User: The target is a GIY-YIG catalytic domain-containing protein from Microbacteriaceae.

Target sequence: MDWTDERDALLSATPTLPEALRDVHSPGLYAWWDLHGALTPFWPPGFPAVVTSRPLYVGIARTTLAVRGSEMHLKTTRMSTLRRSLVALLVEELELRDQIVPGPGQKFGLTAEGDSLLSFWMANNLNVTWHETPEPGTHERLIVRDLMPPLNDVFAHDGPYWEAMREKRVAARARTAFDSEGD

Starting minibinder: MDRAERLFDILFRIMERAFRRAGRRDFRSRRDFADRFYDFLFENFFKHGRYPRGTAVRIFRRLRERLA

Computed backbone of the complex, before any changes:
Amino acid sequence: MDWTDERDALLSATPTLPEALRDVHSPGLYAWWDLHGALTPFWPPGFPAVVTSRPLYVGIARTTLAVRGSEMHLKTTRMSTLRRSLVALLVEELELRDQIVPGPGQKFGLTAEGDSLLSFWMANNLNVTWHETPEPGTHERLIVRDLMPPLNDVFAHDGPYWEAMREKRVAARARTAFDSEGD
Amino acid sequence: MDRAERLFDILFRIMERAFRRAGRRDFRSRRDFADRFYDFLFENFFKHGRYPRGTAVRIFRRLRERLA
């Protein structure tokens, strides 16, 4: 199967609420979407107005979509660039400043309460599509480079969104350090 | 304000905005909205004992008032 066929299958699938991935026990590709414009007020300057019509994030699950596509991205910020990027966009909206827990390098997580808040926001504001395939890694790079989803890291560093989102994540992590010392 | 009450206000705002934005595409009714909110409260407040029982009573009362 050509990589454009897999891309098109992922893009044309009927979007569902994220919890639907819990029942998908095969490997495959997945995409996260902001179909209803929940992120529109929070994008950095210069982000395209059409972000509701393209994936926010594309990933793969080598074993089961339920675990990689749903459980990792719905539960733990430290392990998910998608979630860290959403924190960077939503820190004020969700009042997450005192929930951010710095980690190694430039990574960070949230407290359990913060992770629950973010997961709740994601479950109610975002949608998912997926494409089941036994070899999801074969075309991932080509698909991500073609789509340049605004919240991807790997394969998207040459794209128009990567640096601005990286800067937002760094700023979100740094805000916590200043607030802790200032108060 | 109690931390749990502030958390409830944030969560309710999230749900209400999501319901308004998505309309009937993602949520079938106000009851479906309330069921998702109740499930979240159970998973994150009650199932793991994260908050005292008195807090749960106040949060459920607040939810009923907002949904009336």

Expert: All structures and outcomes here are computed predictions that only experiments could confirm.

User: What does the binder substitution Asp26→Arg do?

Expert: Asp26 sits in a loop and has no lasting contact with the target. The substitution is predicted to stabilize the complex, and this design becomes the baseline. Arg26 lies against target Leu17, Asn124 and Asn125, and hydrogen-bonds to Asn127 and the backbone of Ala123, Asn124 and Leu126. Arginine probably suits this spot because it can reach backbone carbonyls and donate hydrogen bonds, which aspartate cannot.

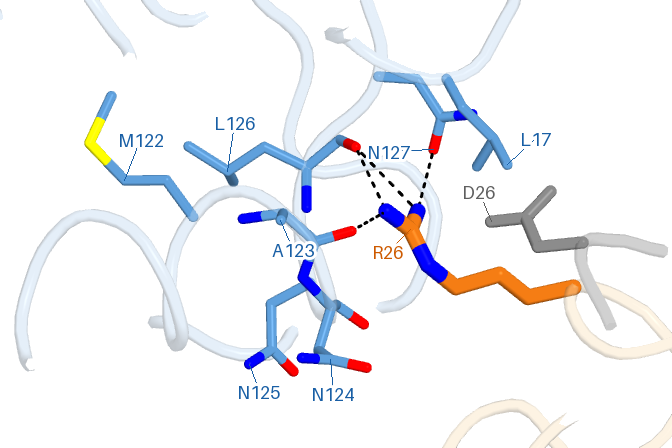
Asp26→Arg, with the old side chain gray, the new one orange and target residues, including Leu17, Ala123 and Asn124, blue. These views use one predicted model apiece and draw its polar contacts as dashes; the text goes by what most predictions agree on, which may be fewer bonds.

User: What about Ala18→Met?

Expert: Ala18, in the binder's first helix, rests on target Asn124. The variant is inferior by the score, so alanine stays. Met18 reaches target Phe120 and Trp121, but the binder shifts: its Arg3 and Arg6 lose their salt bridges to target Glu113 and Glu95, although its Arg17 now pairs with Glu95. Methionine may be too bulky for the original fit.

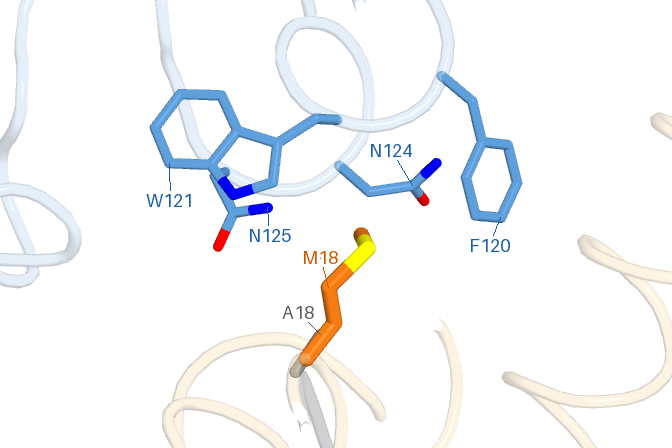
Ala18→Met near target Phe120, Trp121 and Asn124, with the old binder overlaid on the new pose.

User: How do Leu11→Ala, Arg26→Asp and Asn44→Tyr fare together?

Expert: Leu11 in the first helix contacts target Leu117 and Phe120, Arg26 holds the target backbone around Asn124, and Asn44 in the second helix grazes target Ser116. The combination is predicted to bind more weakly and is dropped. Ala11 keeps only Phe120, Asp26 has no steady partner, and Tyr44 leans on Ser116. Lost hydrogen bonds and thinner hydrophobic packing could both contribute, and the first step already favors arginine over aspartate at 26.

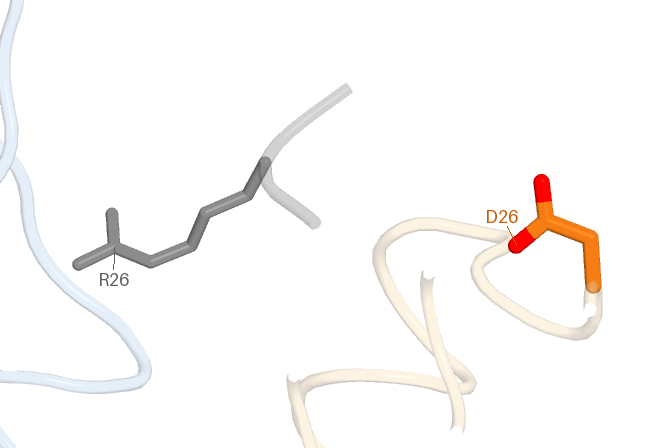
Arg26→Asp, with the old binder overlaid on the new pose and no target residue close enough to draw.

User: And Arg17→Phe, Arg25→Met and Phe37→Ala?

Expert: Arg17 in the first helix forms a salt bridge with target Glu93, loop residue Arg25 touches target His36, and Phe37 in the second helix meets target Phe120. This step is predicted to be strongly deleterious, so the baseline stands. The binder cannot be placed reliably, leaving no new contacts to interpret. Removing a charge pair and aromatic packing together may be responsible, but no single substitution can be blamed.

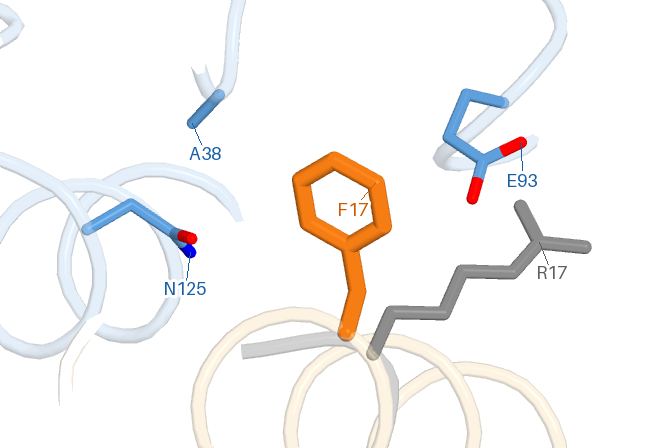
Arg17→Phe with target Ala38, Glu93 and Asn125.

User: What happens with Asp2→Ser, Phe37→Arg and Arg50→Phe?

Expert: Asp2, near the binder's N-terminus, has no steady contact, Phe37 rests on target Phe120, and loop residue Arg50 brushes target Ala112 and Ser116. The result is superior by the score, and all three carry forward. Ser2 remains off the interface. Arg37 keeps Phe120, touches target Ala123 and Asn124, hydrogen-bonds to the Ala123 backbone and forms a salt bridge with Glu19. Phe50 covers target Ala112 and Glu113. The new charge pairing and packing plausibly outweigh several lost contacts with target Leu17, though each substitution's share is unknown.

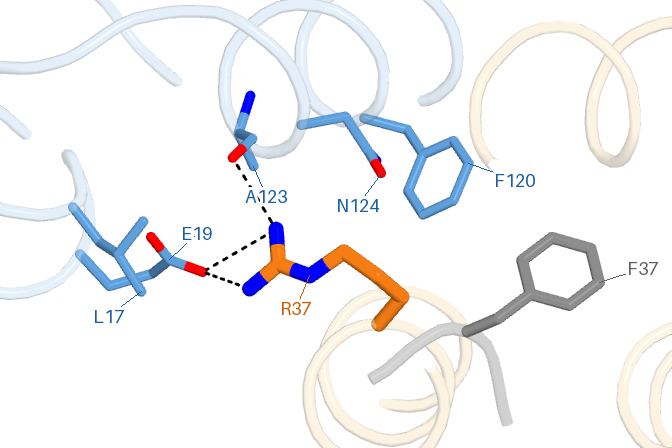
Phe37→Arg among target Glu19, Phe120, Ala123 and Asn124.

User: What does Ala18→Gly do?

Expert: Ala18 still sits against target Asn124. The substitution is predicted to be neutral and is not kept. Gly18 only skims Asn124, and binder Arg6 and Arg25 lose some contacts. Taken with the methionine result, this suggests that being small matters more here than the methyl group's contact.

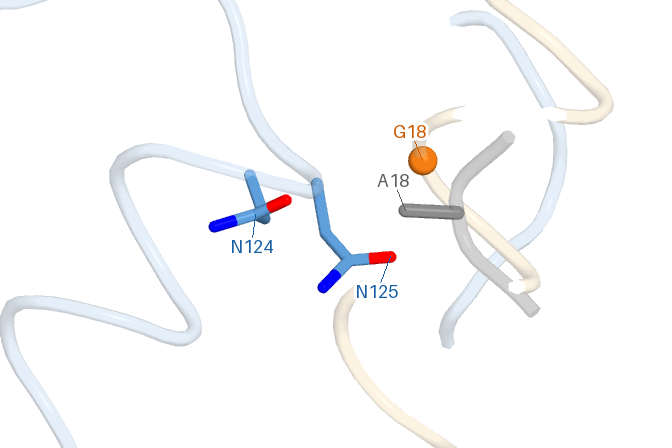
Ala18→Gly beside target Asn124 and Asn125.

User: How about Phe45→Tyr?

Expert: Phe45, in the second helix, lies across target Glu113, Ser116 and Leu117. Tyrosine is predicted to destabilize the complex, so phenylalanine remains. Tyr45 preserves that packing and adds a hydrogen bond to Glu113, while binder Arg6 loses a salt bridge to target Asp98. The local contacts do not explain the result, though partly burying a hydroxyl may cost more than its hydrogen bond returns.

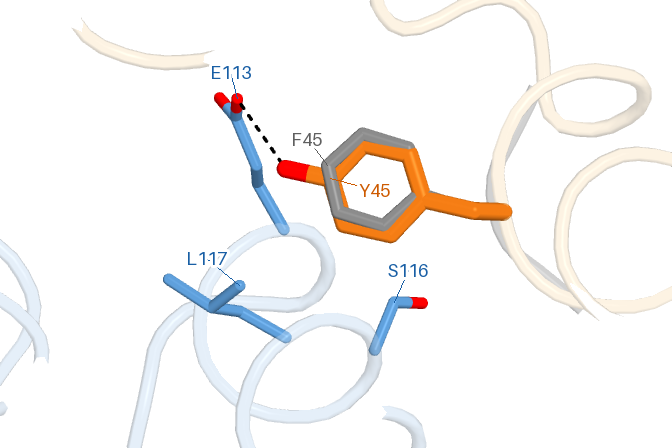
Phe45→Tyr with target Glu113, Ser116 and Leu117.

User: And Phe45→Lys?

Expert: This replaces the same ring on target Glu113, Ser116 and Leu117. The variant is predicted to bind much more weakly and is discarded. Lys45 retains only Ser116, and binder Asn44 loses its backbone hydrogen bond to that serine. No salt bridge to Glu113 appears. Both substitutions at 45 suggest that this patch prefers a nonpolar ring, despite the nearby acid.

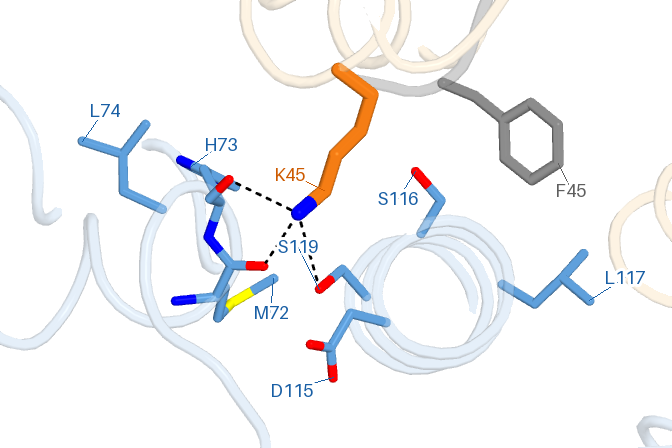
Phe45→Lys near target His73, Asp115, Ser116 and Leu117.

User: What comes of Ala22→Pro?

Expert: Ala22, in the loop after the first helix, touches target His36. Proline is predicted to be beneficial and joins the baseline. Pro22 has no steady target contact itself, but neighboring Arg21 gives up target Ala38, settles against Asn125 and hydrogen-bonds to the Asn124 backbone. Proline restricts backbone motion, so it may hold the loop in a useful shape.

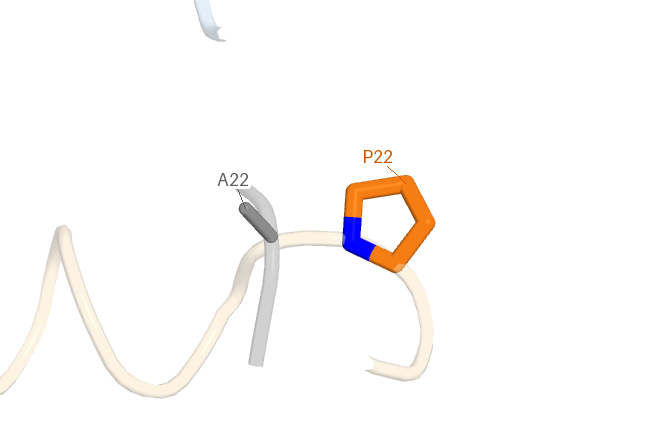
Ala22→Pro, with the old binder overlaid on the new pose and no target residue near enough to show.

User: What about His48→Lys?

Expert: His48, late in the second helix, makes only glancing contact with target Ser116. With lysine the design is predicted to bind more tightly and becomes the baseline. Lys48 hydrogen-bonds to Ser116, probably because its longer, flexible chain brings a donor within reach of the hydroxyl.

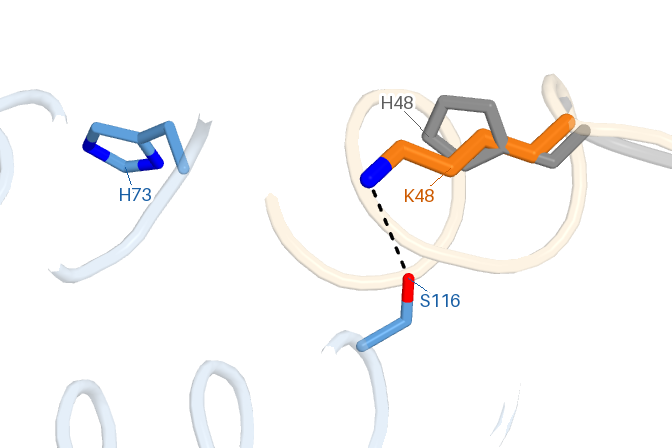
His48→Lys with target His73 and Ser116.

User: How does the step combining Pro22→Gln, Phe45→Tyr and Arg53→Pro turn out?

Expert: In this baseline, Pro22 just brushes target His36, Phe45 covers target Glu113, Ser116 and Leu117, and Arg53 in the third helix has no steady partner. The trio is inferior by the score and is set aside. Gln22 contacts His36 and hydrogen-bonds to the target's Asn124 backbone, Tyr45 again bonds to Glu113, and Pro53 stays off the interface. Binder Arg21 loses its hydrogen bonds to target Asn124 and Asn125. Tyr45 is unfavorable alone in an earlier step, but a looser loop or a proline in the helix could also contribute.

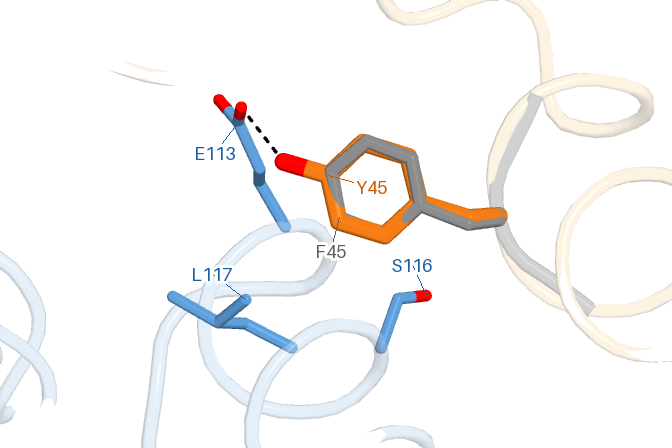
Phe45→Tyr in the combined variant, beside target Glu113, Ser116 and Leu117.

User: What does Arg36→Tyr do?

Expert: Arg36, in the second helix, is only loosely in touch with target Leu17 and Glu19. The substitution is predicted to be deleterious, so arginine stays. Tyr36 presses on Leu17 and hydrogen-bonds to Glu19, while binder Phe27 loses its own contact with Leu17. The ring may simply displace an existing contact while removing a positive charge near an acid.

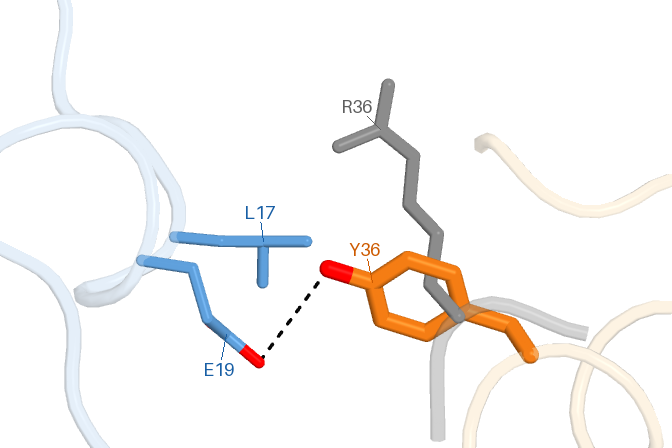
Arg36→Tyr beside target Leu17 and Glu19.

User: And Phe40→Tyr?

Expert: Phe40, in the second helix, nestles among target Met72, His73, Ser119, Phe120 and Ala123. The two designs are about level by the score, and the baseline is unchanged. Tyr40 keeps Phe120 and Ala123 but exchanges the others for target Glu19, so the gain and losses may roughly cancel.

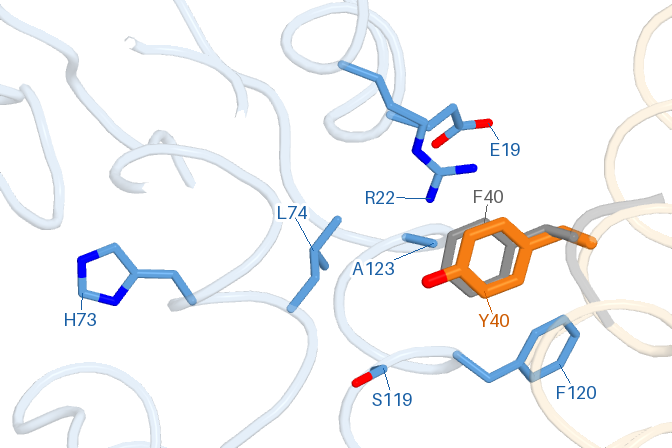
Phe40→Tyr among target Glu19, His73, Ser119, Phe120 and Ala123.

User: What about Pro22→Gln alone?

Expert: Pro22 has only its faint contact with target His36. Glutamine is predicted to destabilize the complex, so proline is retained. Gln22 rests on His36 and hydrogen-bonds to the target's Asn124 backbone, while binder Arg21 loses its bond to that backbone. Binder Phe27 also leaves target Leu17, and binder Arg37 loses its salt bridge to target Glu19. Alanine and glutamine both touch His36 more than proline does yet rank lower, suggesting that loop shape matters more than direct contact.

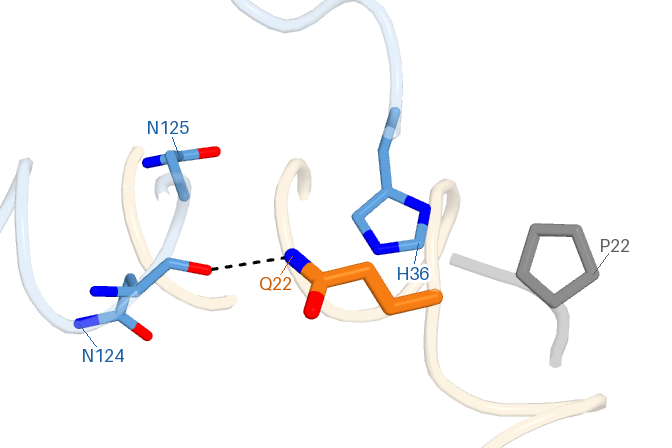
Pro22→Gln near target His36, Asn124 and Asn125, with the old binder overlaid on the new pose.

User: How does Asn44→Glu fare?

Expert: Asn44, in the second helix, touches and hydrogen-bonds to target His73, and its backbone bonds to target Ser116. The change is predicted to be neutral and is not adopted. Glu44 keeps only the backbone bond, while binder Arg37 gains packing against target Ala123. The His73 interaction therefore seems dispensable or easily offset.

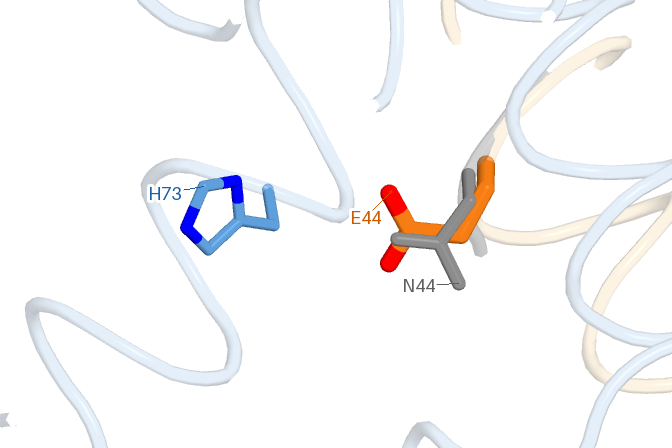
Asn44→Glu beside target His73.

User: Which design is best overall, and what does this target want from a binder?

Expert: The best carries Asp2→Ser, Ala22→Pro, Asp26→Arg, Phe37→Arg, His48→Lys and Arg50→Phe. It is far superior to the start by the score, and its interface is predicted with confidence.

Its sequence: MSRAERLFDILFRIMERAFRRPGRRRFRSRRDFADRRYDFLFENFFKKGFYPRGTAVRIFRRLRERLA

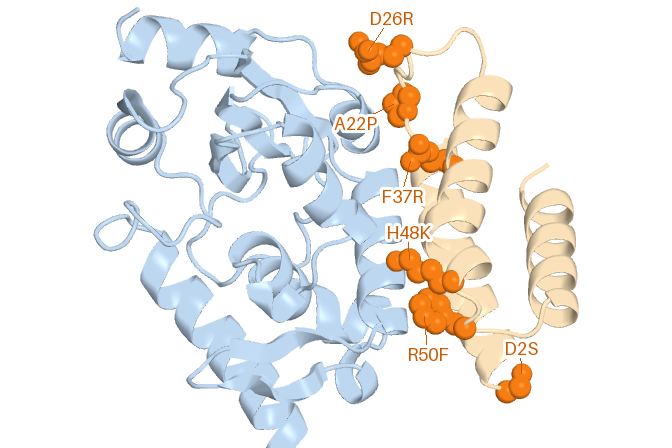
The whole final complex, with the target pale blue, the binder pale orange and side chains that differ from the start as orange spheres.

The predictions favor a hydrophobic center, with binder Ile10, Leu11, Ile14, Met15, Phe40, Leu41 and Phe45 covering the surface around target Leu94, Leu117, Phe120 and Trp121. Around it they favor positive charge: binder Arg3 pairs with target Glu113, Arg6 with Glu95, Arg13 and Arg17 with Glu93, and Arg37 with Glu19. Binder Lys48 donates a hydrogen bond to target Ser116, while binder Phe50 and Tyr51 lay their rings against target Glu113.

In the binder's first long loop, they favor Pro22, with Arg21 bonding to target Asn124 and Asn125. They also prefer arginine to aspartate at 26, although Arg26 ends up touching only target Thr16.

Binder positions 18, 40 and 44 tolerate glycine, tyrosine and glutamate, respectively, without gain. The predictions argue against bulk at 18, a hydroxyl or charge at 45, glutamine at 22, tyrosine at 36, and stripping the contacts at 17, 25 and 37 together. An added hydrogen bond is no sure gain, especially when existing contacts are lost with it.